The binder covers a largely hydrophobic, helical patch and its more polar neighbouring loops on the response regulatory domain of Escherichia coli Fimbriae Z protein.

Target sequence: SVIIMDTHPIIRMSIEVLLQKNSELQIVLKTDDYRITIDYLRTRPVDLIIMDIDLPGTDGFTFLKRIKQIQSTVKVLFLSSKSECFYAGRAIQAGANGFVSKCNDQNDIFHAVQMIL

Starting minibinder, 72 residues: PSLRAQKRIIDRSAKRFQRRIKKLKKQGLTKREITEEIYDDLRNTFLYFFKNRGVAAGQIFKLAMRFDRAFQ

Computed backbone of the complex, before any changes:
């Protein structure tokens, strides 16, 4: 099961489209509200969260810590407009399982998801 | 297809949507209303490019980012 978190509906939609290539990936939540995601995590196991670093009311690194405190087994992939060379190392050190830049033509989110799972 | 070919496919689609967005703005529609009008067409276009034309994920995201910036 997969949760998608991004503030932009068109970006959330693009991620959903790309993940349909693997029928075993079920998208169970699409939101920009971290509180909805926390409520979901308290009651249901989640395999992967794909999230933007910049979310309303929190930042991605802070929220990553909250996610892992609730379900230590959940995998987190950041998908961000920020530069991979400046942020990927920091994301991994904070506990993320992967980082994909929205701006890098050579990034393949589907491949990144398969590598994490 | 090559990265160059993929960029040409994306650019043609972006021009079509940009023209449609311009028309809707002239009609007075808000950003939210324009998004609602084009959402299904855009989704089907992304599906077509990804599944049928072999356009890489990065190119699909660039198209999505172009629309996201246009709506700011």
């Amino acid at each position: 099961s997969v949760i998608i978190m991004d503030t932009h509906p068109i970006i959330r939609m693009s991620i959903e489209v790309l993940l349909q290539k693997n029928s075993e990936l079920q998208i169970v939540l699409k939101t920009d509200d971290y509180r909805i995601t926390i409520d979901y995590l308290r009651t249901r196991p989640v395999d992967l969260i794909i999230m933007d670093i910049d979310l309303p009311g929190t930042d991605g690194f802070t929220f990553l810590k909250r996610i892992k405190q609730i379900q230590s087994t959940v995998k987190v992939l950041f998908l961000s407009s920020k530069s991979e060379c400046f942020y990927a190392g920091r994301a991994i050190q904070a506990g993320a399982n992967g980082f994909v830049s929205k701006c890098n033509d050579q990034n393949d989110i589907f491949h990144a998801v398969q590598m994490i799972l | 297809p090559s990265l160059r070919a993929q960029k040409r496919i994306i650019d043609r689609s972006a021009k079509r949507f940009q023209r449609r967005i311009k028309k809707l703005k002239k009609q007075g529609l808000t950003k939210r209303e324009i998004t609602e009008e084009i959402y299904d067409d855009l989704r089907n276009t992304f599906l077509y490019f990804f599944k049928n034309r072999g356009v890489a994920a990065g190119q699909i995201f660039k198209l999505a980012m172009r629309f996201d910036r246009a709506f700011q």

The binder's second helix lies across target I10, M13 and V17, while its third runs past target L18, D105, K102 and H8. All structures and binding effects here are computed rather than measured. Each variant is compared with the parent sequence, the best design so far, and its substitutions carry forward only where stated.

## Variant 1

Q: What do F61H and D68Q, both in helix 3, do together?

A: Predicted affinity decreases. F61 fills a hydrophobic site around target I15, L18 and L79, and D68 hydrogen-bonds to target H8. Histidine may be too polar there, but the variant cannot be placed reliably, and either substitution could be responsible.

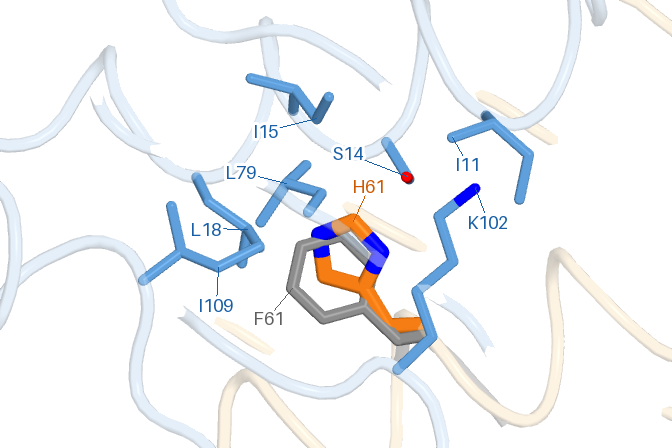
F61H near target I15, L18 and L79, with the old side chain gray, the new one orange and target residues blue. Each close-up shows one of several predicted models, with close polar atoms joined by dashes; the text follows the consensus of the predictions, so the two can differ.

## Variant 2

Q: How does F61M fare on its own?

A: Predicted binding is stronger. Methionine keeps the contact with target L79, trading the ring's other partners for target I11 and K102. A flexible nonpolar chain may fit this site more easily. F61M joins the parent sequence.

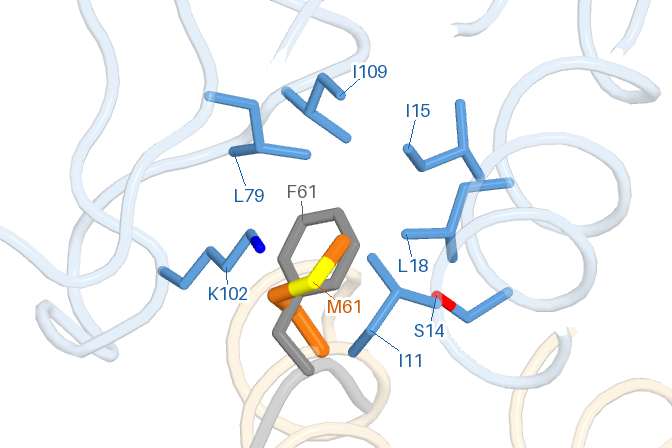
F61M among target I11, L18, L79 and K102.

## Variant 3

Q: What follows from F46R in helix 2 with F71Y in helix 3?

A: The predicted effect is strongly negative, and no dependable pose emerges. F46 rests on target I10, M13, S14 and V17, whereas F71 only grazes target I10. Burying a charge at 46 is a plausible cause, though not tested separately.

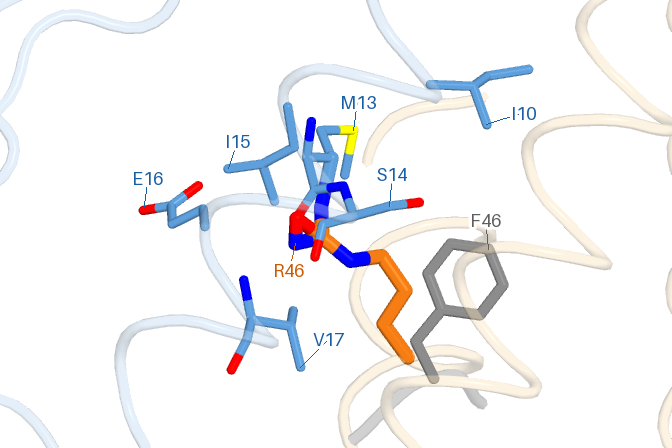
F46R beside target I10, M13, S14 and V17.

## Variant 4

Q: What happens when A64I enlarges a side chain in helix 3?

A: Predicted affinity is far lower. Alanine lightly brushes target I10, I11 and S14, and with isoleucine the binder finds no convincing placement. There is probably too little room for a larger group.

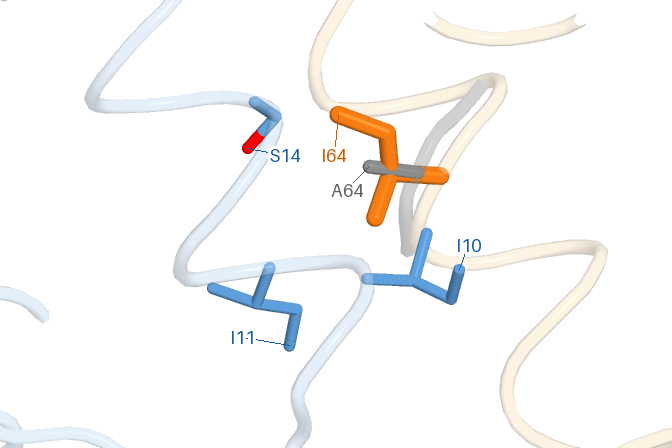
A64I facing target I10, I11 and S14.

## Variant 5

Q: And Y39T in helix 2, paired with Q59Y in helix 3?

A: The pair is predicted to be severely damaging. It removes both a ring lying against target M13 and an amide hydrogen-bonded to target D105. The resulting complex is too uncertain to show which matters more.

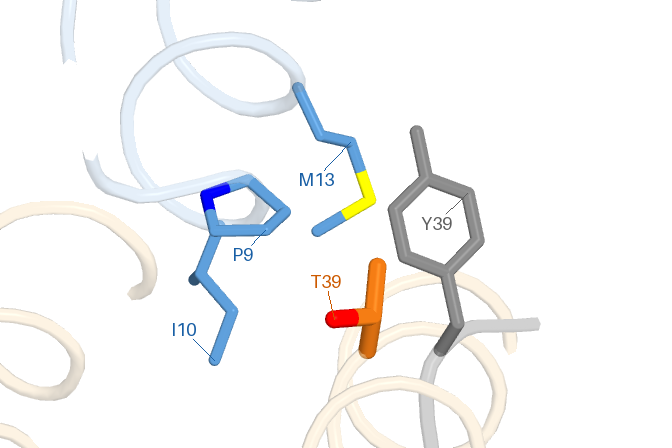
Y39T near target P9, I10 and M13.

## Variant 6

Q: How does helix 2 respond to F46M and F50Y?

A: Predicted affinity increases. M46 holds on to target M13 and S14 but leaves target I10 and V17, while binder Y39 now reaches target I10. Y50 preserves the packing against target L18 and K21 and adds a hydrogen bond to that leucine's backbone, which phenylalanine's side chain cannot make. The substitutions share the credit, and both enter the parent sequence.

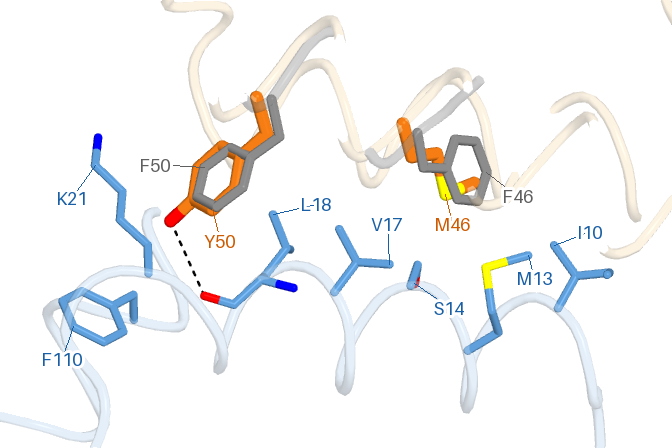
F46M and F50Y along target M13, S14, L18 and K21.

## Variant 7

Q: What comes of A57V in helix 3 with Q72E at the binder's tail?

A: Predicted binding is much weaker. Residue 57 stays on target L18 but shifts from target D108 to N107. Residue 72 loses its faint touch on target H8, and binder M65 leaves target I11. Valine's bulk may displace the helix, though the new charge could also matter.

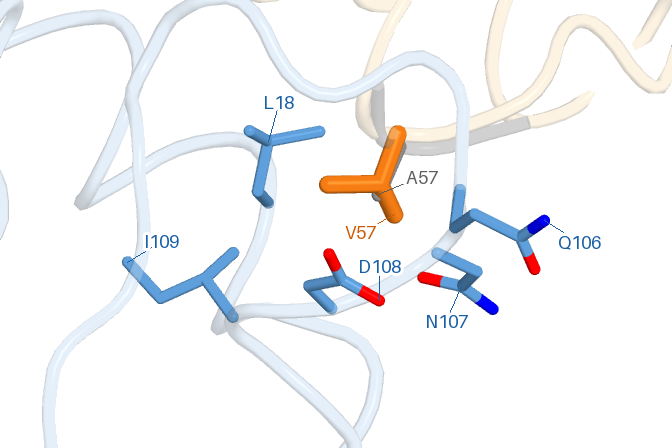
A57V near target L18, N107 and D108.

## Variant 8

Q: Which way do L42F in helix 2 and Q59M move the prediction?

A: Predicted affinity is lower. F42 meets target I10 and M13 just as leucine does, while M59 forfeits the hydrogen bond to target D105. Binder Y39 also loses target I10, though binder M46 gains target V17. The missing polar bond may contribute.

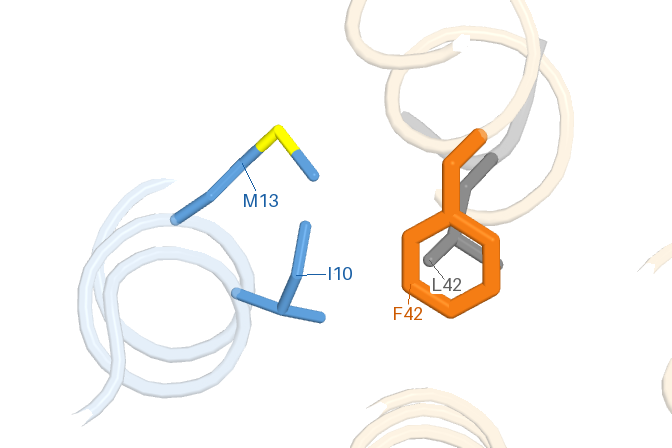
L42F against target I10 and M13.

## Variant 9

Q: What does D68Q do alone?

A: It is predicted to be tolerated, with little change. Glutamine gives up the hydrogen bond to target H8 but packs against it and target I11, which binder M65 releases. This points to F61H as the likelier problem in variant 1. The parent sequence keeps D68.

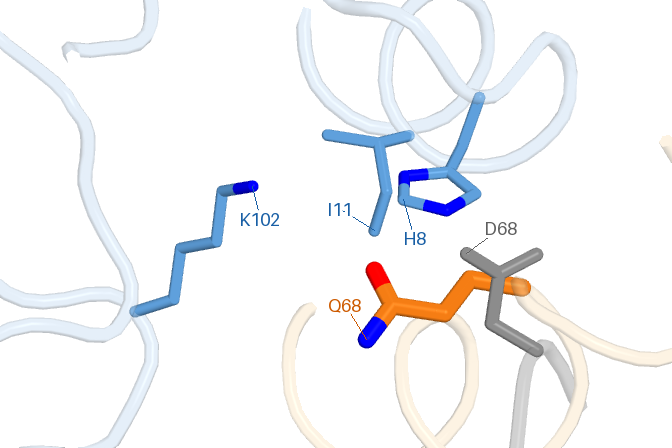
D68Q beside target H8 and I11.

## Variant 10

Q: What if K51F replaces a charge in helix 2 with a ring?

A: The predicted effect is positive. Lysine has no lasting partner on the target, whereas phenylalanine lies against target Q20 and K21, probably using their nonpolar stems. That apparently outweighs the loss of binder K7's salt bridge to target D105. K51F is carried forward.

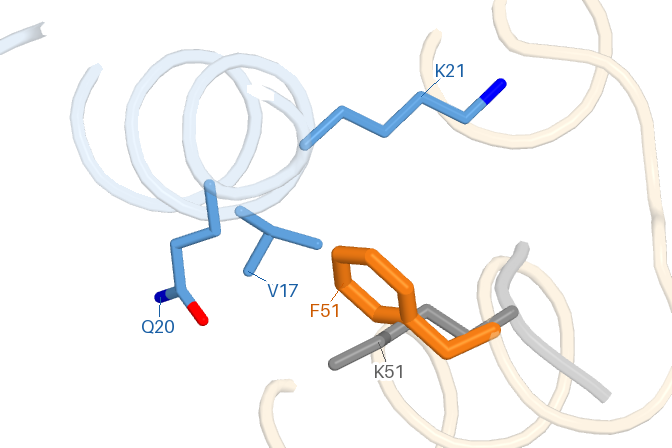
K51F next to target Q20 and K21.

## Variant 11

Q: How about K31G in helix 2 together with A64L?

A: Predicted affinity decreases sharply, leaving no trustworthy pose. K31 only skims target H8, and A64 sits just off target I10, I11 and S14. Leucine may crowd that spot, as suspected for isoleucine, and glycine may also loosen its helix.

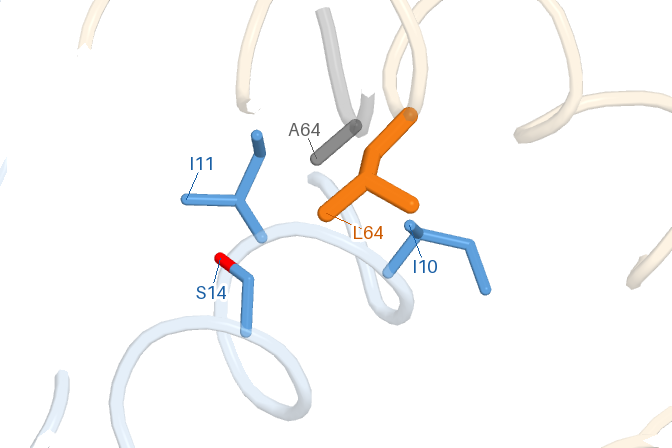
A64L facing target I10, I11 and S14.

## Variant 12

Q: What is the effect of Y39W with Y50L?

A: Predicted binding is weaker. Tryptophan extends the packing to target P9, and leucine to target V17, while several contacts elsewhere rearrange. However, leucine cannot hydrogen-bond to the target L18 backbone, which may cost more than the broader packing returns.

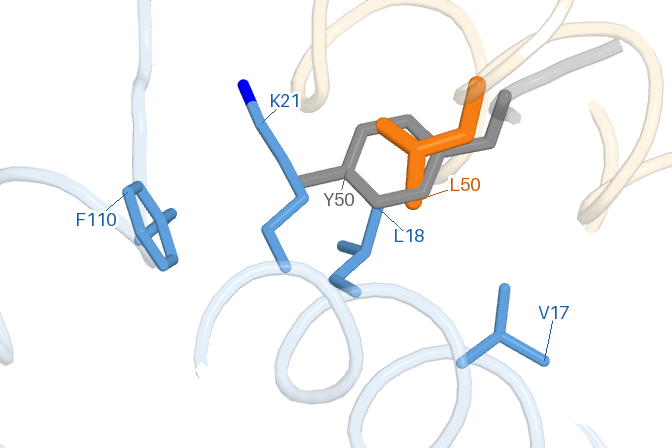
Y50L beside target V17, L18 and K21.

## Variant 13

Q: Where do R43K and M46S, both in helix 2, lead?

A: Predicted affinity is much lower, and the binding geometry becomes uncertain. R43 and M46 both press against target M13. Small, polar serine probably leaves that hydrophobic surface poorly covered, although lysine may share the blame.

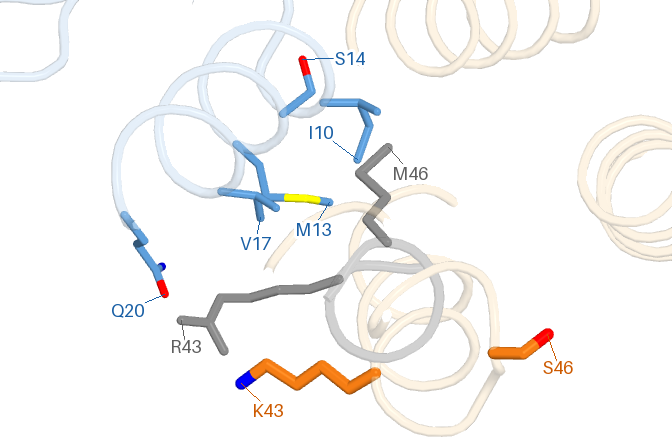
M46S and R43K near target M13 and S14, with the variant laid onto the parent's pose.

## Variant 14

Q: What does an acid bring, in Y39E?

A: The substitution is predicted to be damaging. Tyrosine covers target I10 and M13, but glutamate scarcely reaches the latter. A carboxylate seems ill suited to this nonpolar patch, despite added packing by binder M46 and M61.

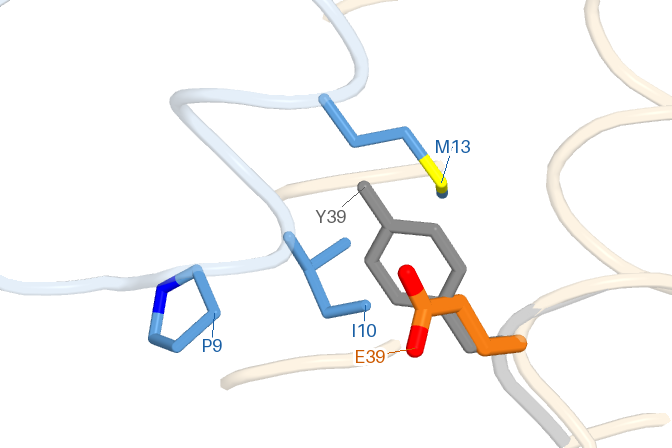
Y39E near target I10 and M13.

## Variant 15

Q: How does Y50F combine with K62L in helix 3?

A: The predicted effect is negative. Leucine turns a glancing contact with target D105 into packing on target C103 and D105. F50 stays against target L18 and K21 but lacks the hydrogen-bonding hydroxyl, a possible cause that this pair does not isolate.

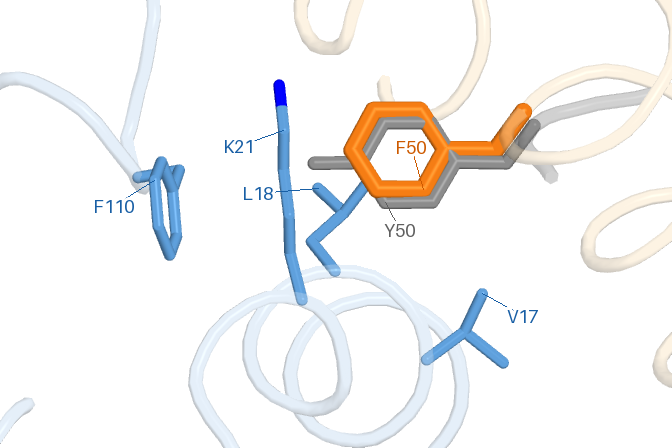
Y50F beside target L18 and K21.

## Variant 16

Q: And if Y50F comes with I60Q in helix 3 instead?

A: Predicted binding is far weaker, with no reliable model of the complex. Y50 and I60 both engage target L18. The steeper drop than in variant 15 suggests that a polar group at 60 compounds the loss of the hydroxyl.

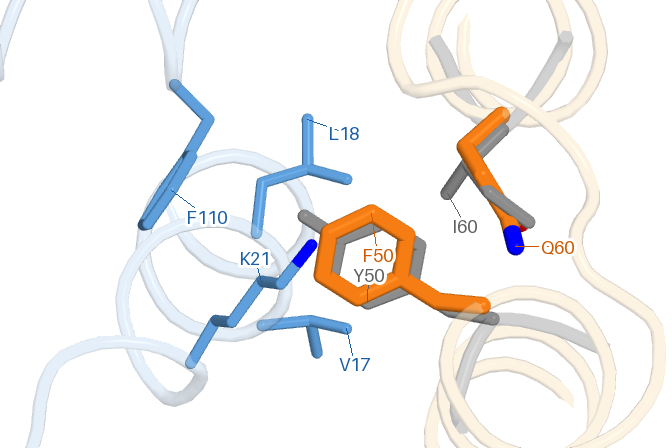
Y50F and I60Q around target L18 and K21.

## Variant 17

Q: What happens when L47K puts a charge into helix 2?

A: Predicted affinity is about the same. Lysine leans on target V17 as leucine does, presumably using its hydrocarbon stem while the charge stays in water. The parent sequence retains L47.

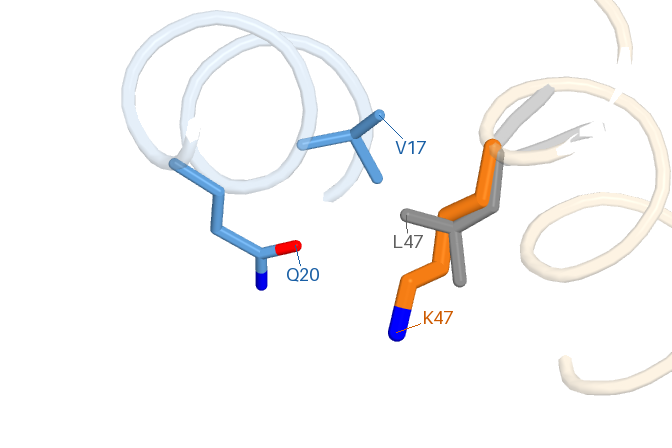
L47K near target V17 and Q20.

## Variant 18

Q: How does Y50M fare by itself?

A: Predicted affinity decreases. Methionine packs against target V17, L18 and K21, and binder K7 regains its salt bridge, but the bond to the target L18 backbone is gone. This lone substitution supports a role for tyrosine's hydroxyl, although it removes the ring too.

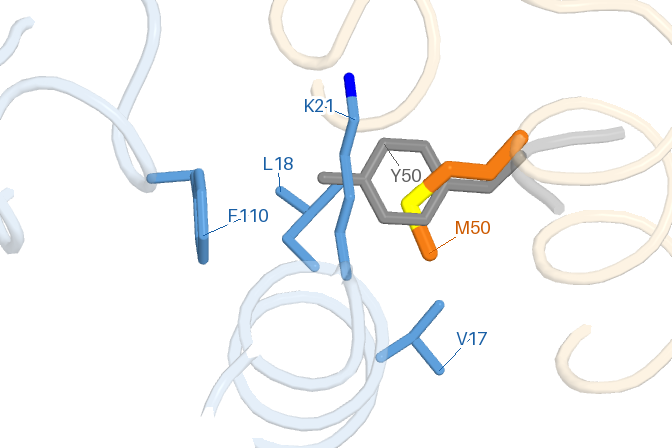
Y50M against target V17, L18 and K21.

## Variant 19

Q: What results from D68Q together with F71I?

A: The pair is predicted to be advantageous. Q68 hydrogen-bonds to target H8 as aspartate does, and neither side chain at 71 steadily touches the target, so the contacts do not explain the gain. D68Q's neutrality in an earlier parent hints at F71I or the combination. Both are kept.

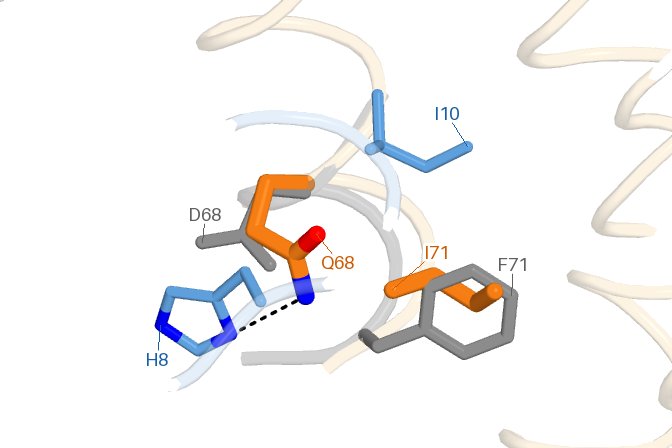
D68Q and F71I near target H8 and I10.

## What the target favors

Variant 19 is the best overall, with predicted affinity far higher than the start. It carries F46M, F50Y, K51F, F61M, D68Q and F71I.

Final sequence: PSLRAQKRIIDRSAKRFQRRIKKLKKQGLTKREITEEIYDDLRNTMLYFYFNRGVAAGQIMKLAMRFQRAIQ

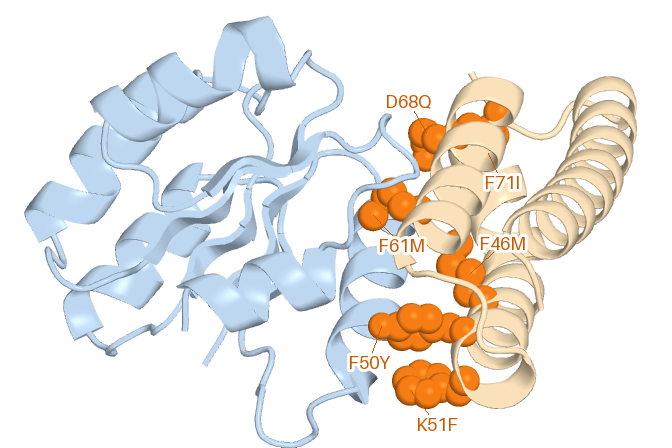
The final complex, with the target pale blue, the binder pale orange and side chains that differ from the start as orange spheres.

On binder helix 2, the predictions favor sizeable uncharged side chains, Y39, L42 and M46, over the patch around target I10 and M13. They prefer tyrosine at 50, which both packs and bonds to the target L18 backbone, and phenylalanine at 51 against target Q20 and K21. Position 47 accepts leucine or lysine.

On helix 3, they favor flexible methionine at 61 near target K102 and small alanine at 64. Paired substitutions suggest, less firmly, keeping A57 small, I60 hydrophobic against target L18, and Q59 able to hydrogen-bond to target D105. At 68, either aspartate or glutamine can partner target H8.

The predictions argue against bulk at 64, an acid at 39, replacing tyrosine at 50, and probably charged or small polar residues at 46. Broader packing alone does not ensure stronger predicted binding, especially when a hydrogen bond is lost along the way.